Side-chain swaps in a nanobody against ribosomal protein uS8

Our target is uS8, a protein of the small ribosomal subunit, from Candidatus Berkelbacteria. The site we are looking at spans a helix, a neighboring strand and several loops, and it mixes basic side chains with hydrophobic ones.

Here is the target: MTDTLSDLLTRLRNATMASKELVMVKPSRAVTAVLKVLEEEGFVIKTSTTEDHCEVRLNTAQPIIHIKRLSKPGIRRYVKSSAIPRPRTGLGLIVISTPKGVLSGNQARKQKVGGELICEVW

And here is our starting binder, a nanobody: QVQLQESGGGLVQPGGSLRLSCAASGDVFSIYSMGWYRQSPGKQRELVATILVKSPRDHVYSVKGRFTISRENAKNAWYLQMNSLKPEDTGVYYCHALLTDDEESWGQGTQVTVSS

Computed backbone of the complex, before any changes:
Amino acid sequence: MTDTLSDLLTRLRNATMASKELVMVKPSRAVTAVLKVLEEEGFVIKTSTTEDHCEVRLNTAQPIIHIKRLSKPGIRRYVKSSAIPRPRTGLGLIVISTPKGVLSGNQARKQKVGGELICEVW
Amino acid sequence: QVQLQESGGGLVQPGGSLRLSCAASGDVFSIYSMGWYRQSPGKQRELVATILVKSPRDHVYSVKGRFTISRENAKNAWYLQMNSLKPEDTGVYYCHALLTDDEESWGQGTQVTVSS
Repeated sequence: MTDTLSDLLTRLRNATMASKELVMVKPSRAVTAVLKVLEEEGFVIKTSTTEDHCEVRLNTAQPIIHIKRLSKPGIRRYVKSSAIPRPRTGLGLIVISTPKGVLSGNQARKQKVGGELICEVW
Repeated sequence: QVQLQESGGGLVQPGGSLRLSCAASGDVFSIYSMGWYRQSPGKQRELVATILVKSPRDHVYSVKGRFTISRENAKNAWYLQMNSLKPEDTGVYYCHALLTDDEESWGQGTQVTVSS
């Protein structure tokens, strides 16, 4: 059984492969928080909840070419704000879970908070 | 499991061109995206170009306009065309696959050297 975040990433990849604009995912606090970061960064146009499901509208002009889980059960990756990885060559973003919520790596550095690395996206 | 084999590296003069090849074997239908990365001397491995494998649209990204990633479906092969090469392009170039189950695969690397 994949965890809820791994399920989200798989569904996002599957929808992207099929060139679908809409994908349904199982809602949770973690899933919703990650989607908010993706929306702020332009990979997701909008998310909305309908009858116990989370409907995600993908930005086909900025497709998710790469999305990979960084911290998994059994291999947790925690970093201080000063050690948050930067995306290579300026491409993409890091999603990190912090005491101030789920943030992009840039936002976490600006707020001087560290946390658990969730995924990398571009 | 997916296995990746790079080829086509070598020595080239500044301004020259080189075409790298990546052949994939094994569970190739599980590949979500393919990419080319490079590791220059003294630097971290960095993305050069990437392509979504099964999109009806060619969603291609290349960090440098001089480099183009392409595919040959009949051979499960991907290519990196490198034009107008510069000494800073010297490094080891790696083929990379991200699978639909979040696993990745890397090739062994092929050396590209750009010098007079």

Every structure and binding effect here is a prediction from computer-modelled interfaces, not a measurement. Residues are numbered straight along each chain, without an antibody numbering scheme.

At the outset, the binder's CDR1 and CDR2 loops sit around target M17 and I65, while CDR3 faces target R13, K68 and K72. We compare each mutant with the baseline, meaning the best design so far. Swaps are always in the binder.

Mutant 1. We begin in CDR3 with D102Y. The aspartate rests against target R13 and K68, forms salt bridges with R13 and K72, and hydrogen-bonds with K68 and the backbone of R69. We evaluate the swap for its predicted effect on binding, and the call is unfavorable. No reliable pose emerges, so we have no new contacts to read. Presumably a bulky, neutral ring is a poor substitute for a small anion among these positive charges. The baseline stays.

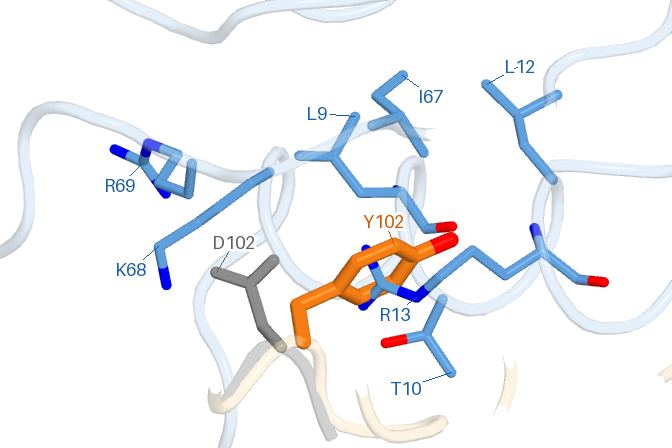
D102Y laid onto the baseline pose near target R13, K68 and R69, with the old side chain gray, the new one orange and target residues blue. Each close-up shows one of several predicted models, with close polar atoms joined by dashes; the text goes by what most predictions agree on, which may be fewer bonds.

Mutant 2. Now D102W puts tryptophan in place of that same salt-bridging aspartate. Introduce it and what you get is a predicted decline in binding. The complex has no dependable pose. An indole can stack against arginine or lysine, but here that apparently cannot make up for the missing charge and added bulk. We keep the aspartate.

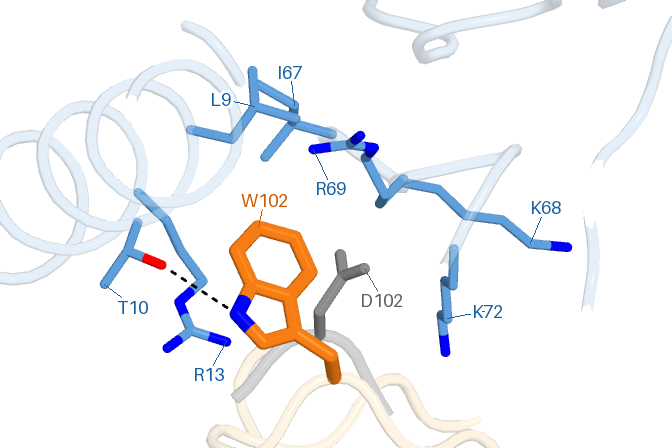
D102W beside target R13, K68, R69 and K72.

Mutant 3. V53A trims a CDR2 valine that makes no steady contact with the target. By the prediction, this swap likely favors complex formation. The alanine makes no steady contact either, and the gains are in the framework: binder E46 forms a salt bridge with target R88, and binder Y61 meets target W122 and hydrogen-bonds to the backbone of G92. Perhaps a smaller side chain lets the binder settle differently, though the contacts don't show how. V53A joins the baseline.

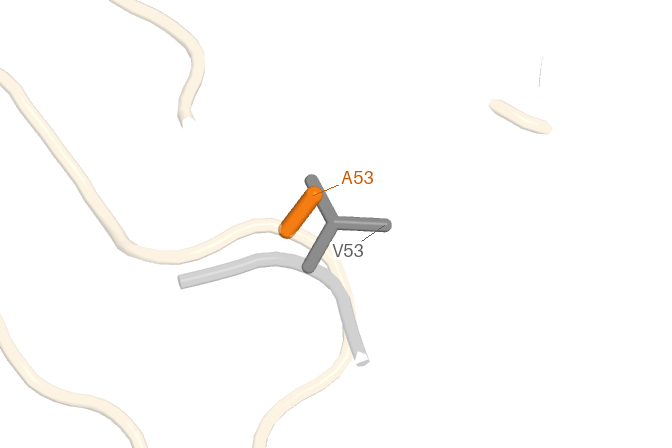
V53A, with no target residue close enough to draw.

Mutant 4. Staying in CDR2, we combine P56S and D58E. The proline only grazes target S19, and the aspartate has no lasting contact. The call on predicted binding is strongly favorable. Neither new residue holds on to the target, but the interface shifts. Binder S33 now leans on target I65, binder Y37 on R88, and binder L52 on T16. The previous mutant's salt bridge to R88 and hydrogen bond to G92 disappear, as does binder H59's contact with target P63. Removing a proline may let the loop relax, but we cannot separate the two swaps. Both go into the baseline.

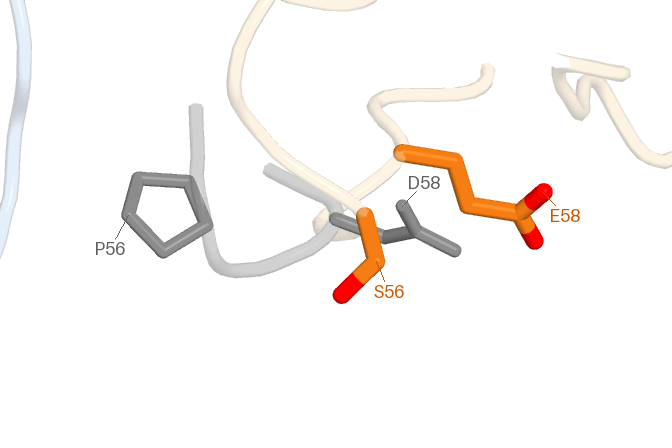
P56S and D58E, with the old binder laid onto the new pose and no target residue close enough to draw.

Mutant 5. Next come Y32Q in CDR1 and L98Q in CDR3. The tyrosine nestles among target R13, T16, M17 and I65 and hydrogen-bonds to the backbone of I64, while the leucine lies against H66 and K68. Make both swaps and you get a steep decline in predicted binding, with no trustworthy pose. Flexible, polar glutamines probably fill these spaces poorly, although either swap could be responsible. Neither is kept.

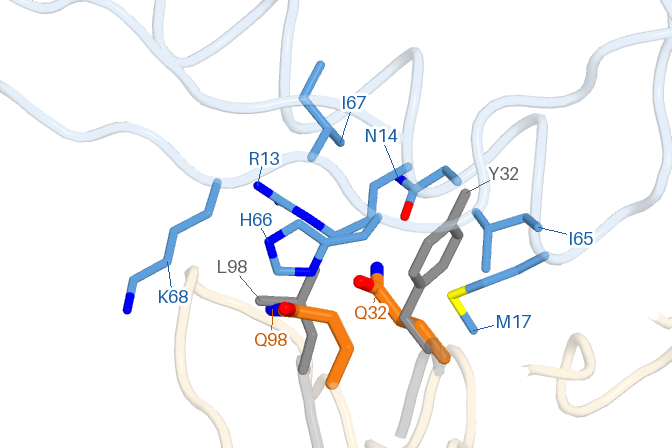
Y32Q and L98Q with target R13, M17, I65, H66 and K68.

Mutant 6. L98M changes only the leucine that lies against target H66 and K68. In the model, it likely disfavors complex formation, and heavily. Methionine touches the same two residues, yet the backbone hydrogen bond from binder D102 to target K68 is lost. Leucine's branched shape may brace CDR3 in a way that an unbranched side chain does not, so hydrophobicity alone seems insufficient. The leucine stays.

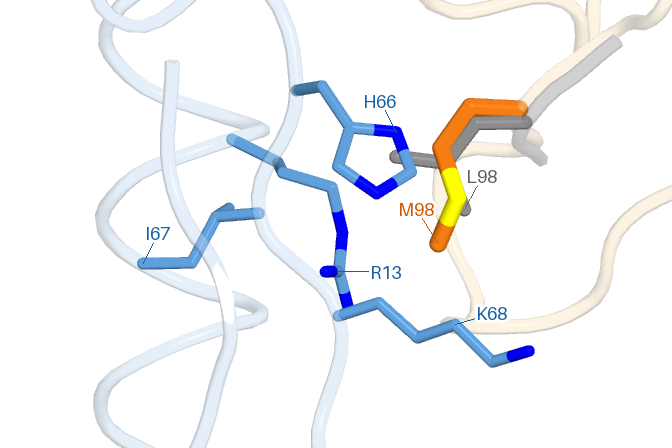
L98M next to target H66, I67 and K68.

Mutant 7. Y32M replaces the ring that sits among target R13, T16, M17 and I65. We assess the computed effect on binding, and the call is strongly unfavorable. The model cannot place the binder with confidence. Since this is a single swap, we can say the tyrosine itself matters, plausibly for both its broad, flat surface and its hydrogen bond to target I64. We keep it.

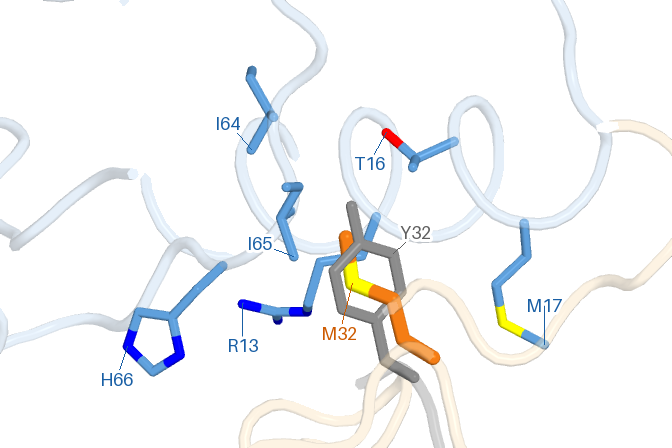
Y32M among target R13, T16, M17, I64 and I65.

Mutant 8. Here we pair Y32F with D102N. The tyrosine has the contacts we just saw, and the aspartate bridges to target R13 and K72 while touching K68 and R69. Introduce the pair and you get a large predicted drop in binding. Phenylalanine preserves the ring's packing but loses the hydrogen bond to I64. Asparagine hydrogen-bonds to R13 and the R69 backbone, but both salt bridges and the backbone bond to K68 are gone. Elsewhere, binder Y61 gains a contact with target R88, while binder S33 and Y37 lose their packing. Similar shapes seem insufficient without the hydroxyl and the charge, though we cannot divide the blame. The baseline holds.

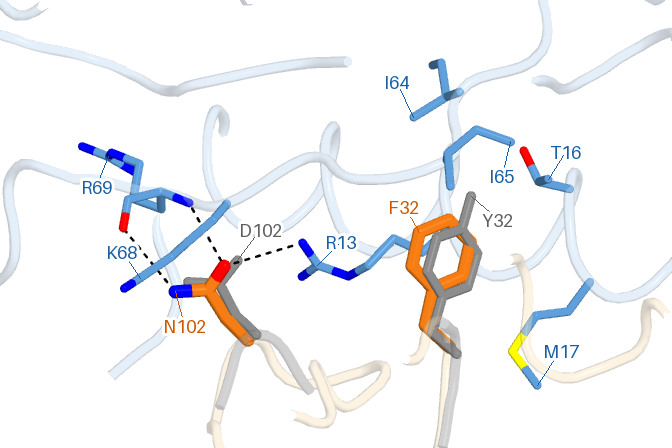
Y32F and D102N with target R13, M17, I64, I65, K68 and R69.

Mutant 9. Y32D comes with T50W, in CDR2. Both original residues touch target I65, and the tyrosine also reaches R13, T16 and M17. Together, the swaps are expected to weigh heavily against complex formation. No convincing pose appears. A carboxylate may be uncomfortable beside methionine and isoleucine, and tryptophan may crowd I65, but this mutant isolates neither effect. We drop both.

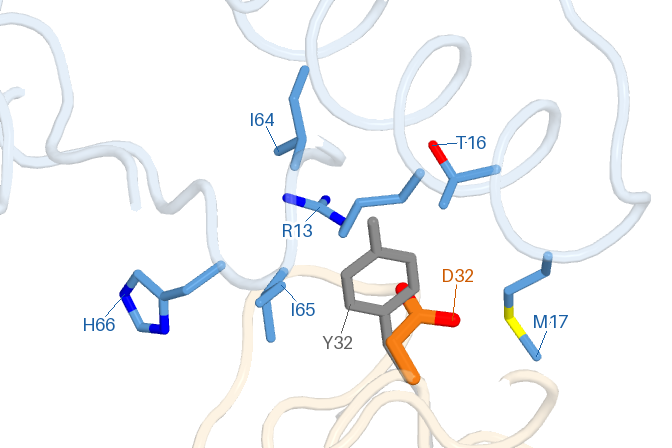
Y32D laid onto the baseline pose near target R13, T16, M17 and I65.

Mutant 10. We return to D102Y, now on the baseline with the altered CDR2, where the aspartate still pairs with target R13 and K72. The verdict on predicted binding is strongly unfavorable, and again the pose is uncertain. The basic patch appears to prefer a compact acid in either background. The aspartate remains.

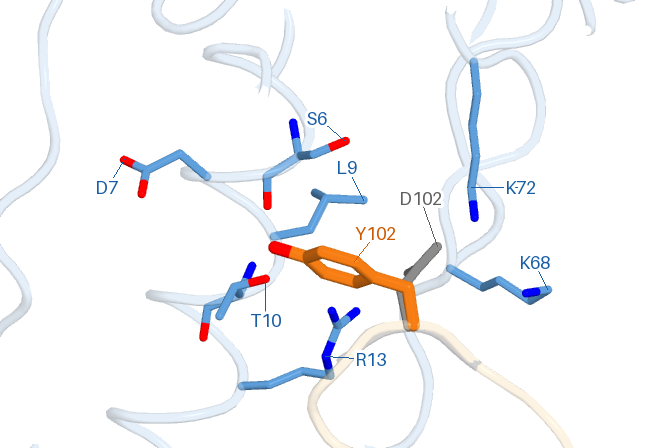
D102Y laid onto the baseline pose near target T10, R13, K68 and K72.

Mutant 11. D102G and E104Y swap out two CDR3 acids, the aspartate that bridges to target R13 and K72 and a glutamate resting on K68. What you get is a sharp decline in modelled binding, without a reliable pose. Losing two negative charges opposite a basic surface is a plausible cause, and glycine may also loosen the loop. The two effects are entangled, and neither swap goes forward.

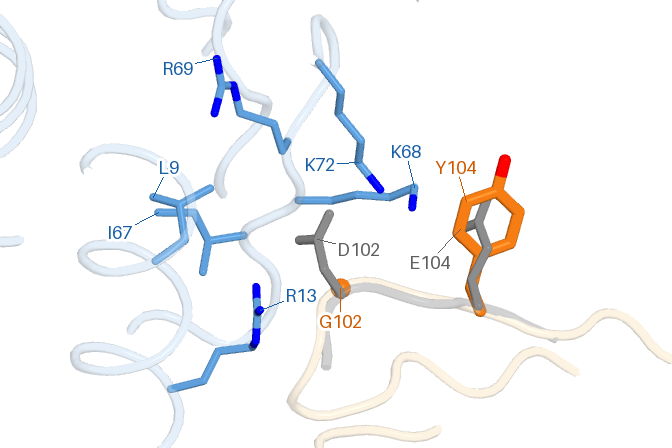
D102G and E104Y laid onto the baseline pose near target R13, K68, R69 and K72.

Mutant 12. Now take R57T in CDR2 and L99F in CDR3. In the baseline, the arginine hydrogen-bonds to the backbone of target T60 and A61 and lies on P63, while the leucine just brushes R13. The pair is predicted to disfavor complex formation strongly. Threonine makes no steady contact, and phenylalanine still only skims R13. Binder S33 and Y37 also lose their packing on target I65 and R88. Threonine is probably too short to reach that target loop, though L99F may contribute. The baseline is unchanged.

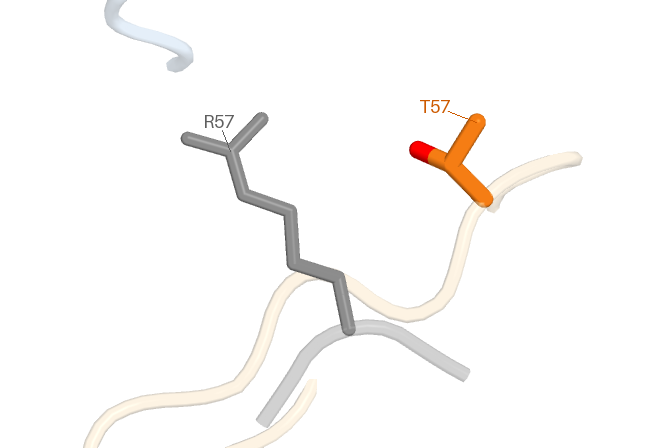
R57T, with the old binder laid onto the new pose and no target residue close enough to draw.

Mutant 13. T100Y and E103Q both fall in CDR3. The threonine touches target M17 and hydrogen-bonds through its backbone to R13, and the glutamate has a glancing contact with K72. For computed binding, the call is strongly unfavorable. The new tyrosine retains the hydrogen bond and spreads across R13, N14 and M17, while glutamine makes no steady contact. However, binder Y32 comes off target I65, and binder L52 slides from T16 to M17. The extra ring may displace its neighbors, or the lost charge may matter. We keep neither swap.

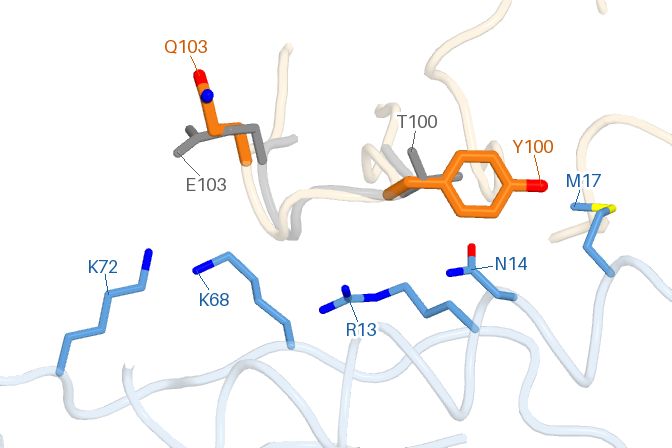
T100Y and E103Q with target R13, N14, M17, K68 and K72.

Mutant 14. K54M changes a CDR2 lysine that lies along target M17. Introduce it and predicted binding falls a long way. Methionine still touches M17, and binder H59 regains target P63, but the contacts that binder S33, Y37 and L52 picked up in mutant 4 vanish. Lysine's charged tip may help position the loop, although its own contacts don't explain the loss. The lysine stays.

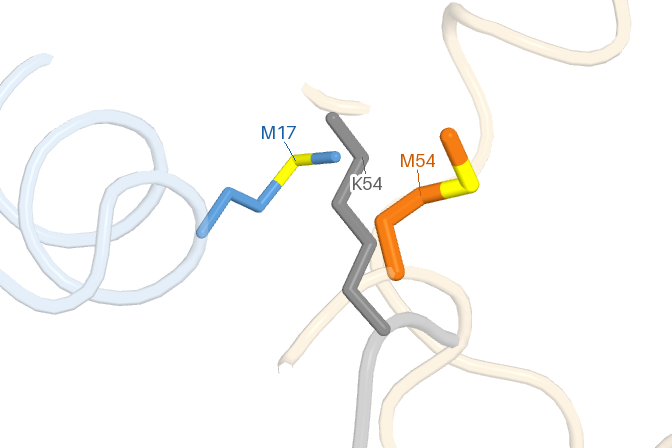
K54M beside target M17.

Mutant 15. K54G removes the side chain that lies along target M17 altogether. The prediction is that this likely disfavors complex formation, by a wide margin. Glycine makes no steady contact. Binder E103 and E104 gain salt bridges to target K72 and R88, but binder S33 and L52 lose their packing on I65 and T16. Both replacements for the lysine cost us those two contacts, suggesting that it helps seat this side of the binder. We leave it in place.

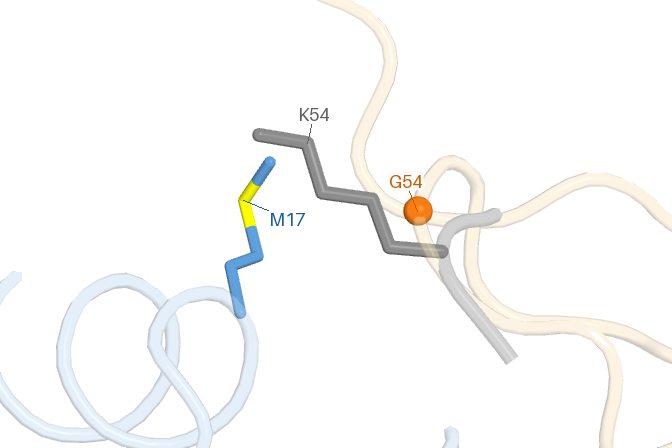
K54G beside target M17.

Mutant 16. Y32P and E103L replace the tyrosine lodged among target R13, T16, M17 and I65 and the glutamate that grazes K72. We evaluate their predicted effect on binding, and the call is strongly unfavorable. There is no dependable pose. Proline lacks the aromatic ring and hydroxyl and may distort CDR1, while leucine removes a charge near a lysine. Either could contribute, and the baseline stands.

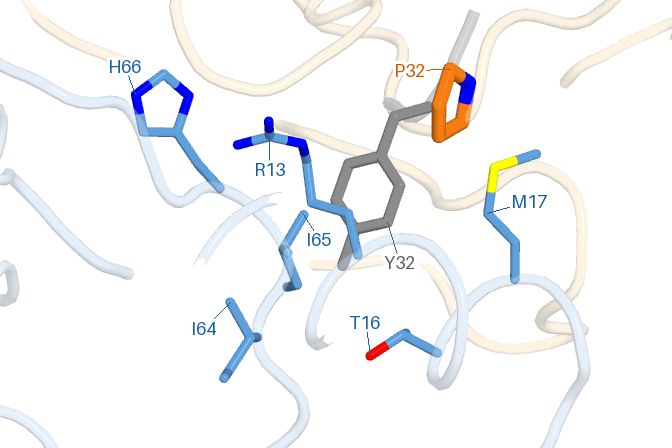
Y32P laid onto the baseline pose near target R13, T16, M17 and I65.

Our best design is therefore mutant 4, carrying V53A, P56S and D58E. It is predicted to bind far better than the starting nanobody, with moderate confidence in the modelled interface.

Here is its sequence: QVQLQESGGGLVQPGGSLRLSCAASGDVFSIYSMGWYRQSPGKQRELVATILAKSSREHVYSVKGRFTISRENAKNAWYLQMNSLKPEDTGVYYCHALLTDDEESWGQGTQVTVSS

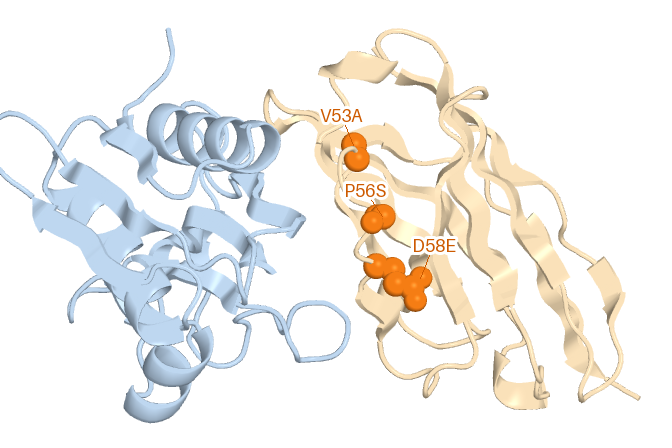
The whole final complex, with the target pale blue, the binder pale orange and the side chains that differ from the start as orange spheres.

So what does this target want? The predictions favor a tyrosine at binder position 32, packed among target R13, T16, M17 and I65 and hydrogen-bonded to I64. They favor a compact acid at 102, facing target R13, K68 and K72. Around those anchors, they prefer leucine at 98 against target H66 and K68, and lysine at 54 along M17. Arginine at 57 and threonine at 100 also look worth keeping, though we only see them changed in pairs.

The predictions argue against aromatic bulk at 102, against stripping acids from CDR3, and against assuming that a similar side chain will do, or that an added salt bridge guarantees a gain. The modelled improvements come from CDR2 positions with little or no target contact: alanine at 53, and serine at 56 together with glutamate at 58. What the predictions favor is keeping the contacting side chains and adjusting the loop residues beside them.